Interviewer: The target is the membrane-bound inhibitor of C-type lysozyme from Devosia: MNARFAGPALLAFCLAPCAAFADSGQVELTTAGEFQQTKVTYDCGDNGSLDVSYVNADPNFLAVVPVSGETQPLVFASVLSGSGVRYAAGKYVWWSTGNTANLYDTTQDDNAPALLSCTQK

The starting design is a 67-residue minibinder: GPSEEEIKSLKSKIRELKNSLRIKKYWLKQARGKPKAPKWLIKRIKINIKRLKISIKNLKEALRRAA

Modelled complex:
């Protein structure tokens, strides 16, 4: 018997049950330009505060936006627009103009109000 | 204090306008590519870029005065 401590049997019983959680992965974005990632906090009025993470890795420009009813923040990709910076994810548009930004649901009427109307803090 | 919060806010707003400018310049390059986007869209992006540059200049002036 060369073990200084008989290992407590409790350590052997704790290891297995936690294996079945959500999966994760990573995507590497290569850029010839400067990589930037910033978090911007918005005041969305009655909808409270919203944290949006922007990823700039030319030619890829992303907004990571928490959307009510979605279990994870959505990754929005920048798309062509004449005015402002428009980002799209599924049916949603995050539209940044100056230091303001709005969330739209594109399944709604063109005149439907934004789901969120936000101003950068 | 309040002027430190204003300076932090102005710096953050300038950074985000610069990010928007970078993205609009990318889209202008794309719109000029082949096939070329309609002239009205290219003109609108150019106007948007000019307005962003003016806004950045004005915020930088405000920052210099607050500092």
């Amino acid at each position: 018997m060369n073990a200084r401590f008989a290992g407590p049997a409790l350590l052997a019983f704790c290891l297995a049950p936690c294996a079945a959680f959500a999966d994760s992965g990573q995507v590497e974005l290569t850029t010839a330009g400067e990589f930037q990632q910033t978090k911007v906090t918005y005041d969305c009025g009655d909808n409270g505060s919203l944290d949006v993470s922007y990823v700039n890795a030319d030619p890829n420009f992303l907004a990571v936006v928490p959307v009510s009813g979605e279990t994870q923040p959505l990754v929005f990709a920048s798309v062509l627009s004449g005015s402002g910076v428009r980002y799209a994810a599924g049916k949603y548009v995050w539209w940044s103009t100056g230091n303001t930004a709005n969330l739209y649901d594109t399944t709604q009427d063109d005149n439907a109000p934004a789901l969120l109307s936000c101003t950068q803090k | 204090g309040p002027s430190e919060e204003e300076i932090k806010s102005l710096k953050s707003k300038i950074r985000e306008l610069k990010n928007s400018l970078r993205i609009k310049k990318y889209w202008l390059k794309q719109a000029r590519g082949k096939p070329k986007a309609p002239k009205w869209l290219i003109k609108r992006i150019k106007i948007n870029i000019k307005r962003l540059k003016i806004s950045i200049k004005n915020l930088k002036e405000a920052l210099r005065r607050a500092a």

How does it sit?

Designer: Its first helix lies across the target's strands and loops. Binder S12, E16, N19 and R22 hydrogen-bond to strand residues, while I23, Y26 and W27 cover a largely nonpolar patch. The second helix meets the target loop around G82. These structures, like every gain, loss or tie I describe, are computational estimates rather than measurements.

Interviewer: For binding, is I23→N an improvement or a regression?

Designer: A predicted regression. Isoleucine rests against target F61 and V85. Asparagine keeps both contacts and adds hydrogen bonds to target S78 and Y87, but these probably don't repay the cost of taking an amide out of water.

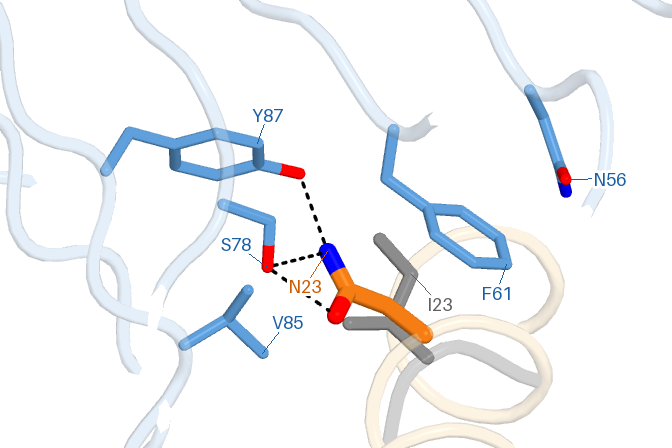
I23→N near target F61, S78, V85 and Y87, with the old side chain gray, the new orange and target residues blue. The close-ups each come from a single predicted structure, whose polar contacts are dashed; the description keeps to bonds found in a majority of the models.

Interviewer: Is L41→Q worth synthesizing for tighter binding?

Designer: No, it's expected to bind worse. Either side chain reaches target L80 from the second helix, but leucine is presumably the better partner for another leucine.

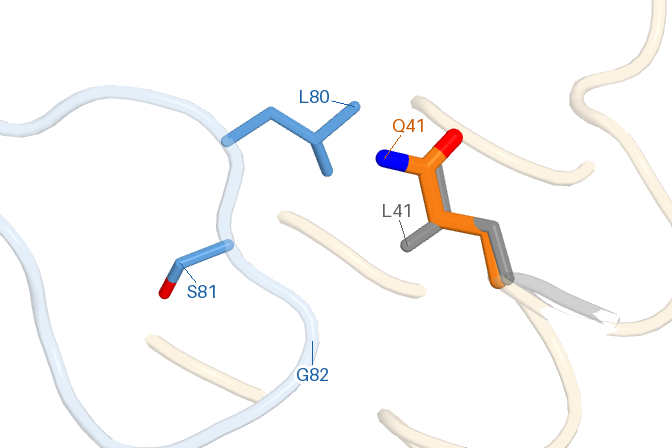
L41→Q beside target L80, S81 and G82.

Interviewer: Would L17→H leave binding unaffected?

Designer: No, predicted binding drops sharply. Leucine lies against target G98 and N99. Histidine keeps only G98, and binder K13 also loses hold of N99, suggesting that the polar ring fits this loop poorly.

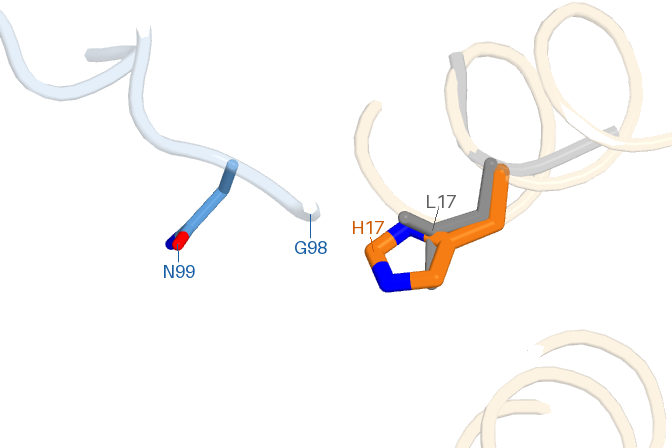
L17→H beside target G98 and N99.

Interviewer: Is K24→R a step forward or back?

Designer: A long step back, as modelled. Lysine touches target G84 and V85 and hydrogen-bonds to the backbone of S81 and G84. With arginine, no reliable bound arrangement emerges. The charge is the same, so perhaps its broader tip doesn't fit.

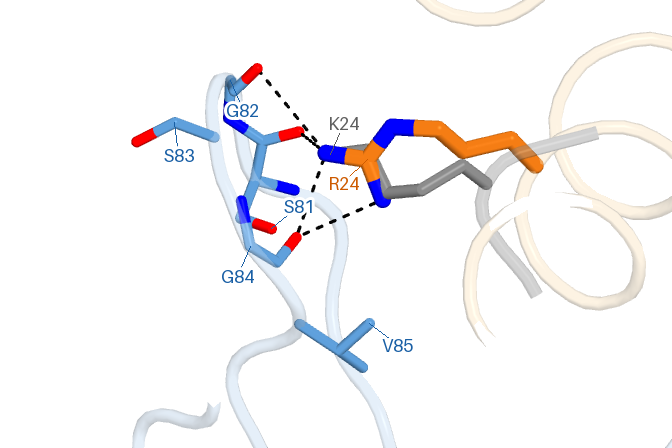
K24→R with target residues S81 through V85.

Interviewer: Is a design with N19→L, R44→A and L59→I worth making?

Designer: No, it's predicted to bind far worse. N19 hydrogen-bonds to target N56, R44 leans on target G82, and L59 grazes target N99. The variant can't be placed with confidence, and I can't single out one swap.

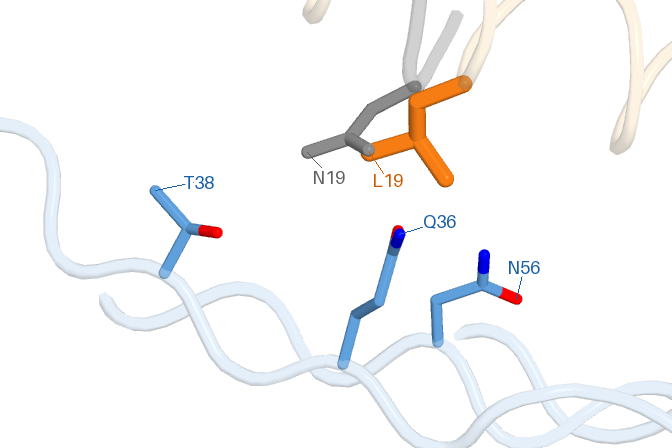
N19→L near target Q36, T38 and N56.

Interviewer: Does binding stay the same with K13→N?

Designer: No, computed binding falls steeply. Lysine lies along target N99, with a hydrogen bond involving backbone. Asparagine may be too short to offer that surface, though the variant's placement is too uncertain to tell.

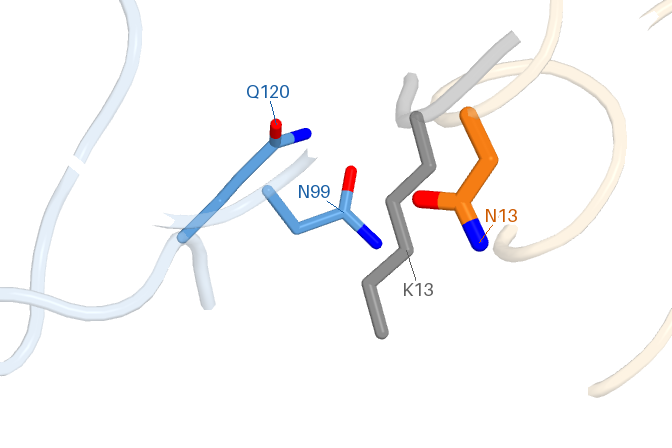
K13→N beside target N99 and Q120.

Interviewer: Do K13→Y, I23→L and Y26→F together help or hurt?

Designer: They hurt badly in the prediction. The original residues meet target N99, F61 with V85, and P59 with F61, respectively. The new design has no dependable pose, so its contacts can't say which change matters.

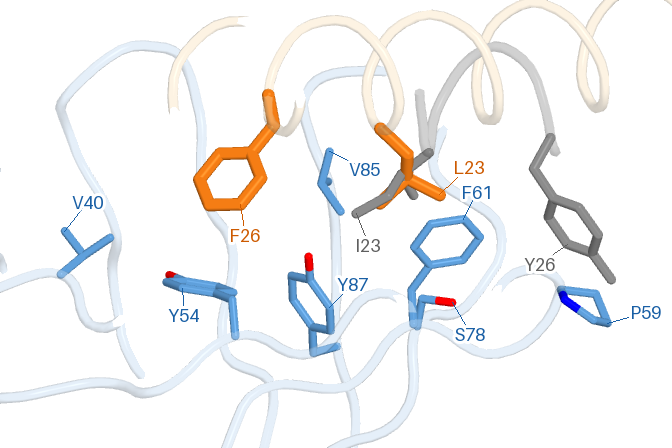
I23→L and Y26→F near target P59, F61 and V85.

Interviewer: Would E16→N merit synthesis?

Designer: Likely yes, since predicted binding improves. Glutamate hydrogen-bonds to target T38. Asparagine bonds to target Q120 instead, still touching it and V40, and binder K13 now meets Q120 too. The shorter, neutral side chain may fit these strands better. This becomes the parent sequence on which swaps are made.

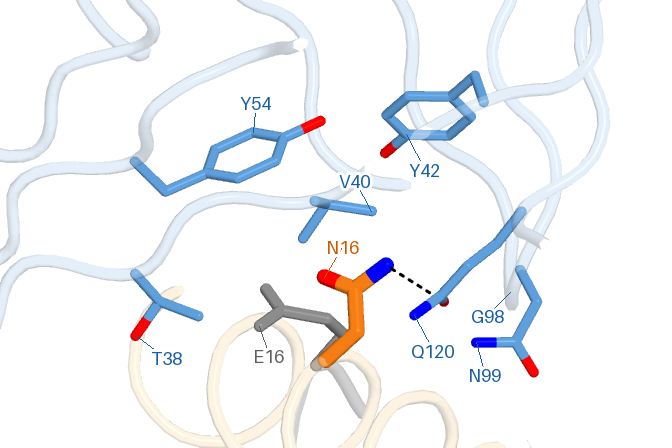
E16→N among target T38, V40 and Q120.

Interviewer: Is it true that R22→K with R44→Q leaves binding unaffected?

Designer: Yes, essentially, as modelled. Lysine keeps the hydrogen bond to target Q36 but loses one the parent sequence makes to target E34's backbone. Glutamine still touches target G82. Neither swap is kept.

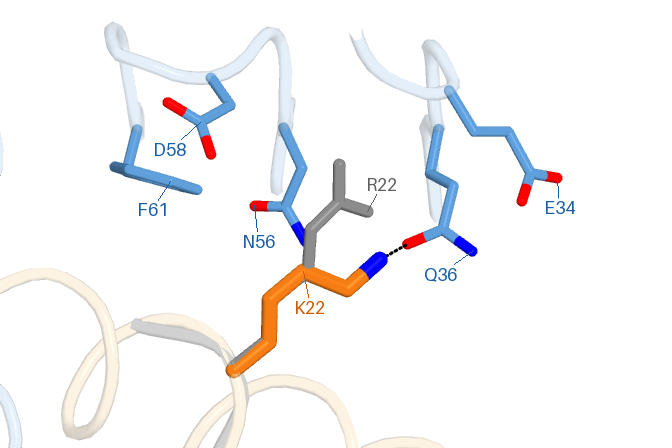
R22→K near target E34 and Q36.

Interviewer: Is S9→G with K24→R better or worse than the parent sequence?

Designer: Far worse, by prediction. S9 only brushes target K121, whereas K24 grips the target's loop backbone, and the variant has no trustworthy placement. Glycine may loosen the helix, but K24→R alone is already very damaging in the starting design.

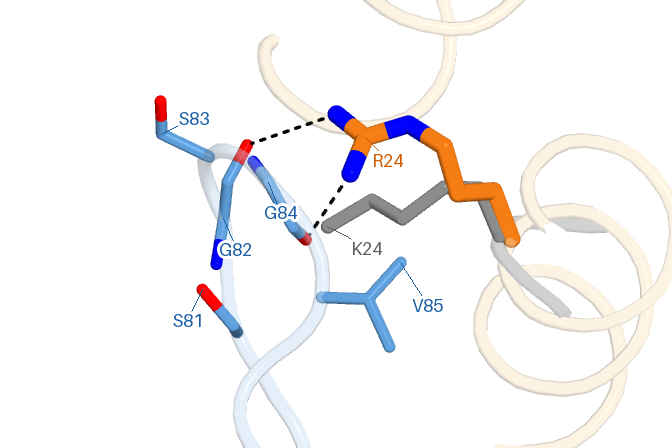
K24→R beside target S81, G82 and G84.

Interviewer: For tighter binding, should I make R22→Q with N48→D?

Designer: Probably, as it's expected to bind better. Q22 trades bonds to target E34 and Q36 for one to N56, and nestles against N56 and F61. Binder N19 rearranges on N56 and gains a bond to target T38. D48 keeps its bond to target G84's backbone and adds contact with S83. The closer fit may explain the gain, but neither swap is isolated. Both enter the parent sequence.

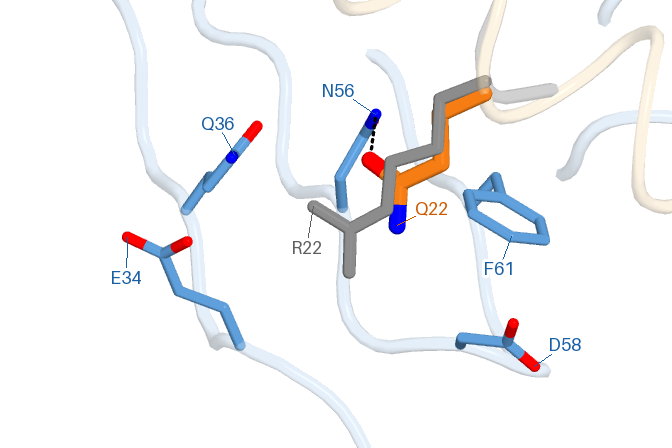
R22→Q among target E34, Q36, N56 and F61.

Interviewer: Would binding be unchanged by R44→E?

Designer: Yes, predicted binding barely moves. Both side chains touch target G82, which suggests charge matters little here. R44 stays.

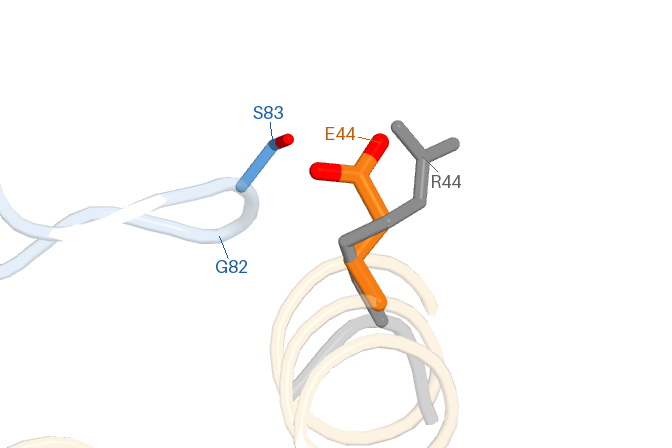
R44→E beside target G82 and S83.

Interviewer: Is S20→Q an improvement or a regression?

Designer: Neither; it's computed to be on par. Serine skims target V85 and S96, while glutamine reaches V85 and G98 and bonds to G98's backbone. However, binder K13 loses its bond to target N99, L17 its contact with N99, and N16 its packing against target Q120. These may cancel out, and the parent sequence stands.

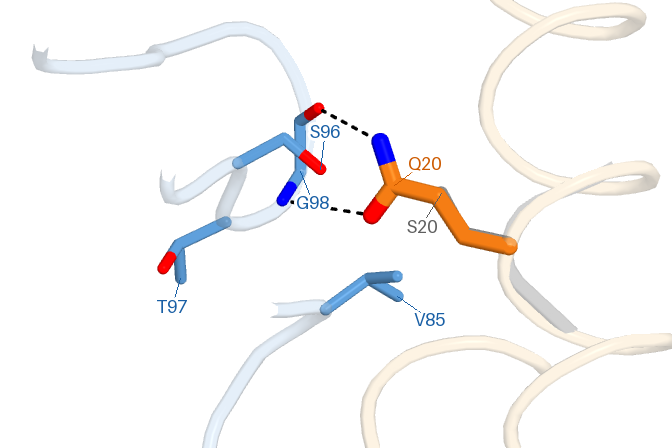
S20→Q near target V85, S96 and G98.

Interviewer: Is R15→K worth synthesizing?

Designer: Probably not; modelled binding looks unchanged. Both residues are positive and only graze target Q36 and T38, so little seems at stake. R15 stays.

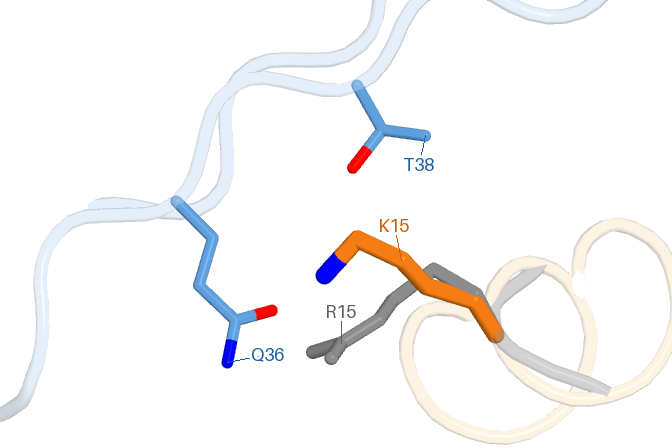
R15→K near target Q36 and T38.

Interviewer: Do S20→Q, R32→E and K34→S together leave binding where it is?

Designer: No, predicted binding rises. Q20 makes the same trade as before, gaining target V85 and G98. Binder positions 32, in the first helix, and 34, in the loop, have no lasting target contact before or after. Since S20→Q alone is neutral, one or both seem to contribute, perhaps by reducing the binder's positive charge, but the contacts don't explain it. All three join the parent sequence.

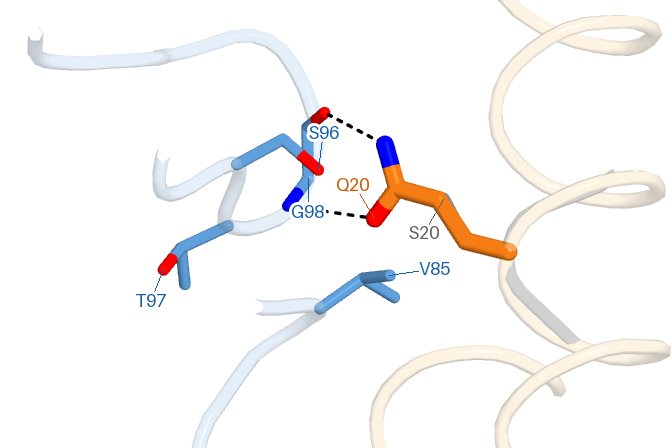
S20→Q with target V85, S96, T97 and G98.

Interviewer: Is K13→E with K24→T a gain or a loss?

Designer: A large predicted loss. K24 bonds to the backbone of target S81, G82 and G84, whereas threonine loses those bonds and scarcely reaches V85. E13 keeps target N99 but loses Q120. Binder N19 and D48 also lose contacts, though W27 gains a bond to target V79's backbone. I suspect the missing K24, but K13 is sensitive too.

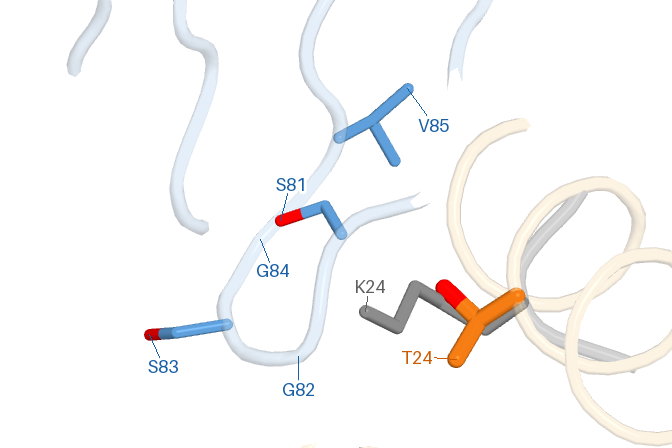
K24→T with target residues S81 through V85.

Interviewer: Would making R44→K pay off?

Designer: Probably not, as expected binding is about the same. Lysine still meets target G82, and binder D48 slips off target S83 at no evident cost. The swap isn't kept.

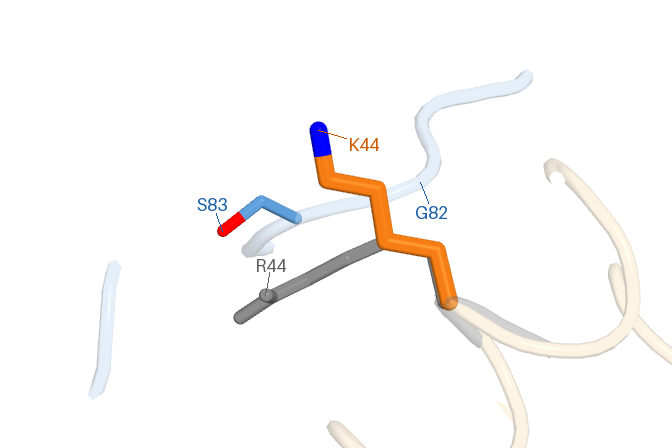
R44→K beside target G82 and S83.

Interviewer: Is binding indifferent to I23→M?

Designer: No, it's predicted to drop. Methionine keeps target F61 and V85 and reaches S78 and Y87, but leaves N56, and binder K24 no longer rests against target G84. With asparagine also worse, this site appears to prefer isoleucine's branched, nonpolar shape.

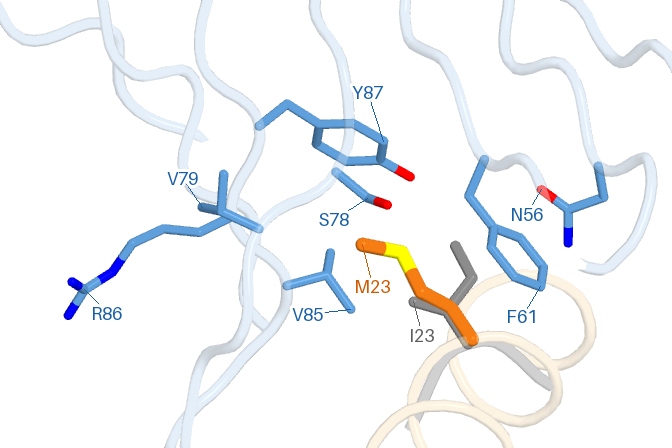
I23→M among target N56, F61, S78, V85 and Y87.

Interviewer: Which design is best overall?

Designer: The one carrying E16→N, S20→Q, R22→Q, R32→E, K34→S and N48→D. It's predicted to bind far better than the start, with a confidently modelled interface: GPSEEEIKSLKSKIRNLKNQLQIKKYWLKQAEGSPKAPKWLIKRIKIDIKRLKISIKNLKEALRRAA

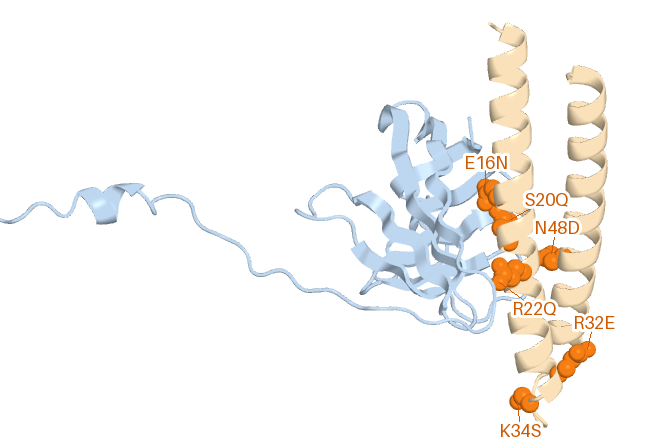
The final complex, with the target pale blue, the binder pale orange and the changed side chains as orange spheres.

Interviewer: So what does this target want from a binder?

Designer: The predictions favor a nonpolar center, with I23 against target F61 and V85 and L41 against target L80. The aromatics Y26 and W27 flank it, though neither is varied alone. They favor lysine at 24 to bond to the target's S81 to G84 backbone, and K13 and L17 along its G98 and N99 loop. Around these, they favor asparagine at 16 and, within combined swaps, glutamines at 20 and 22, aspartate at 48 and less positive charge at 32 and 34.

Position 44 tolerates several long polar side chains, and 15 accepts lysine. The predictions argue against replacing K13 or K24, making 17, 23 or 41 polar, or assuming that more contacts mean tighter binding.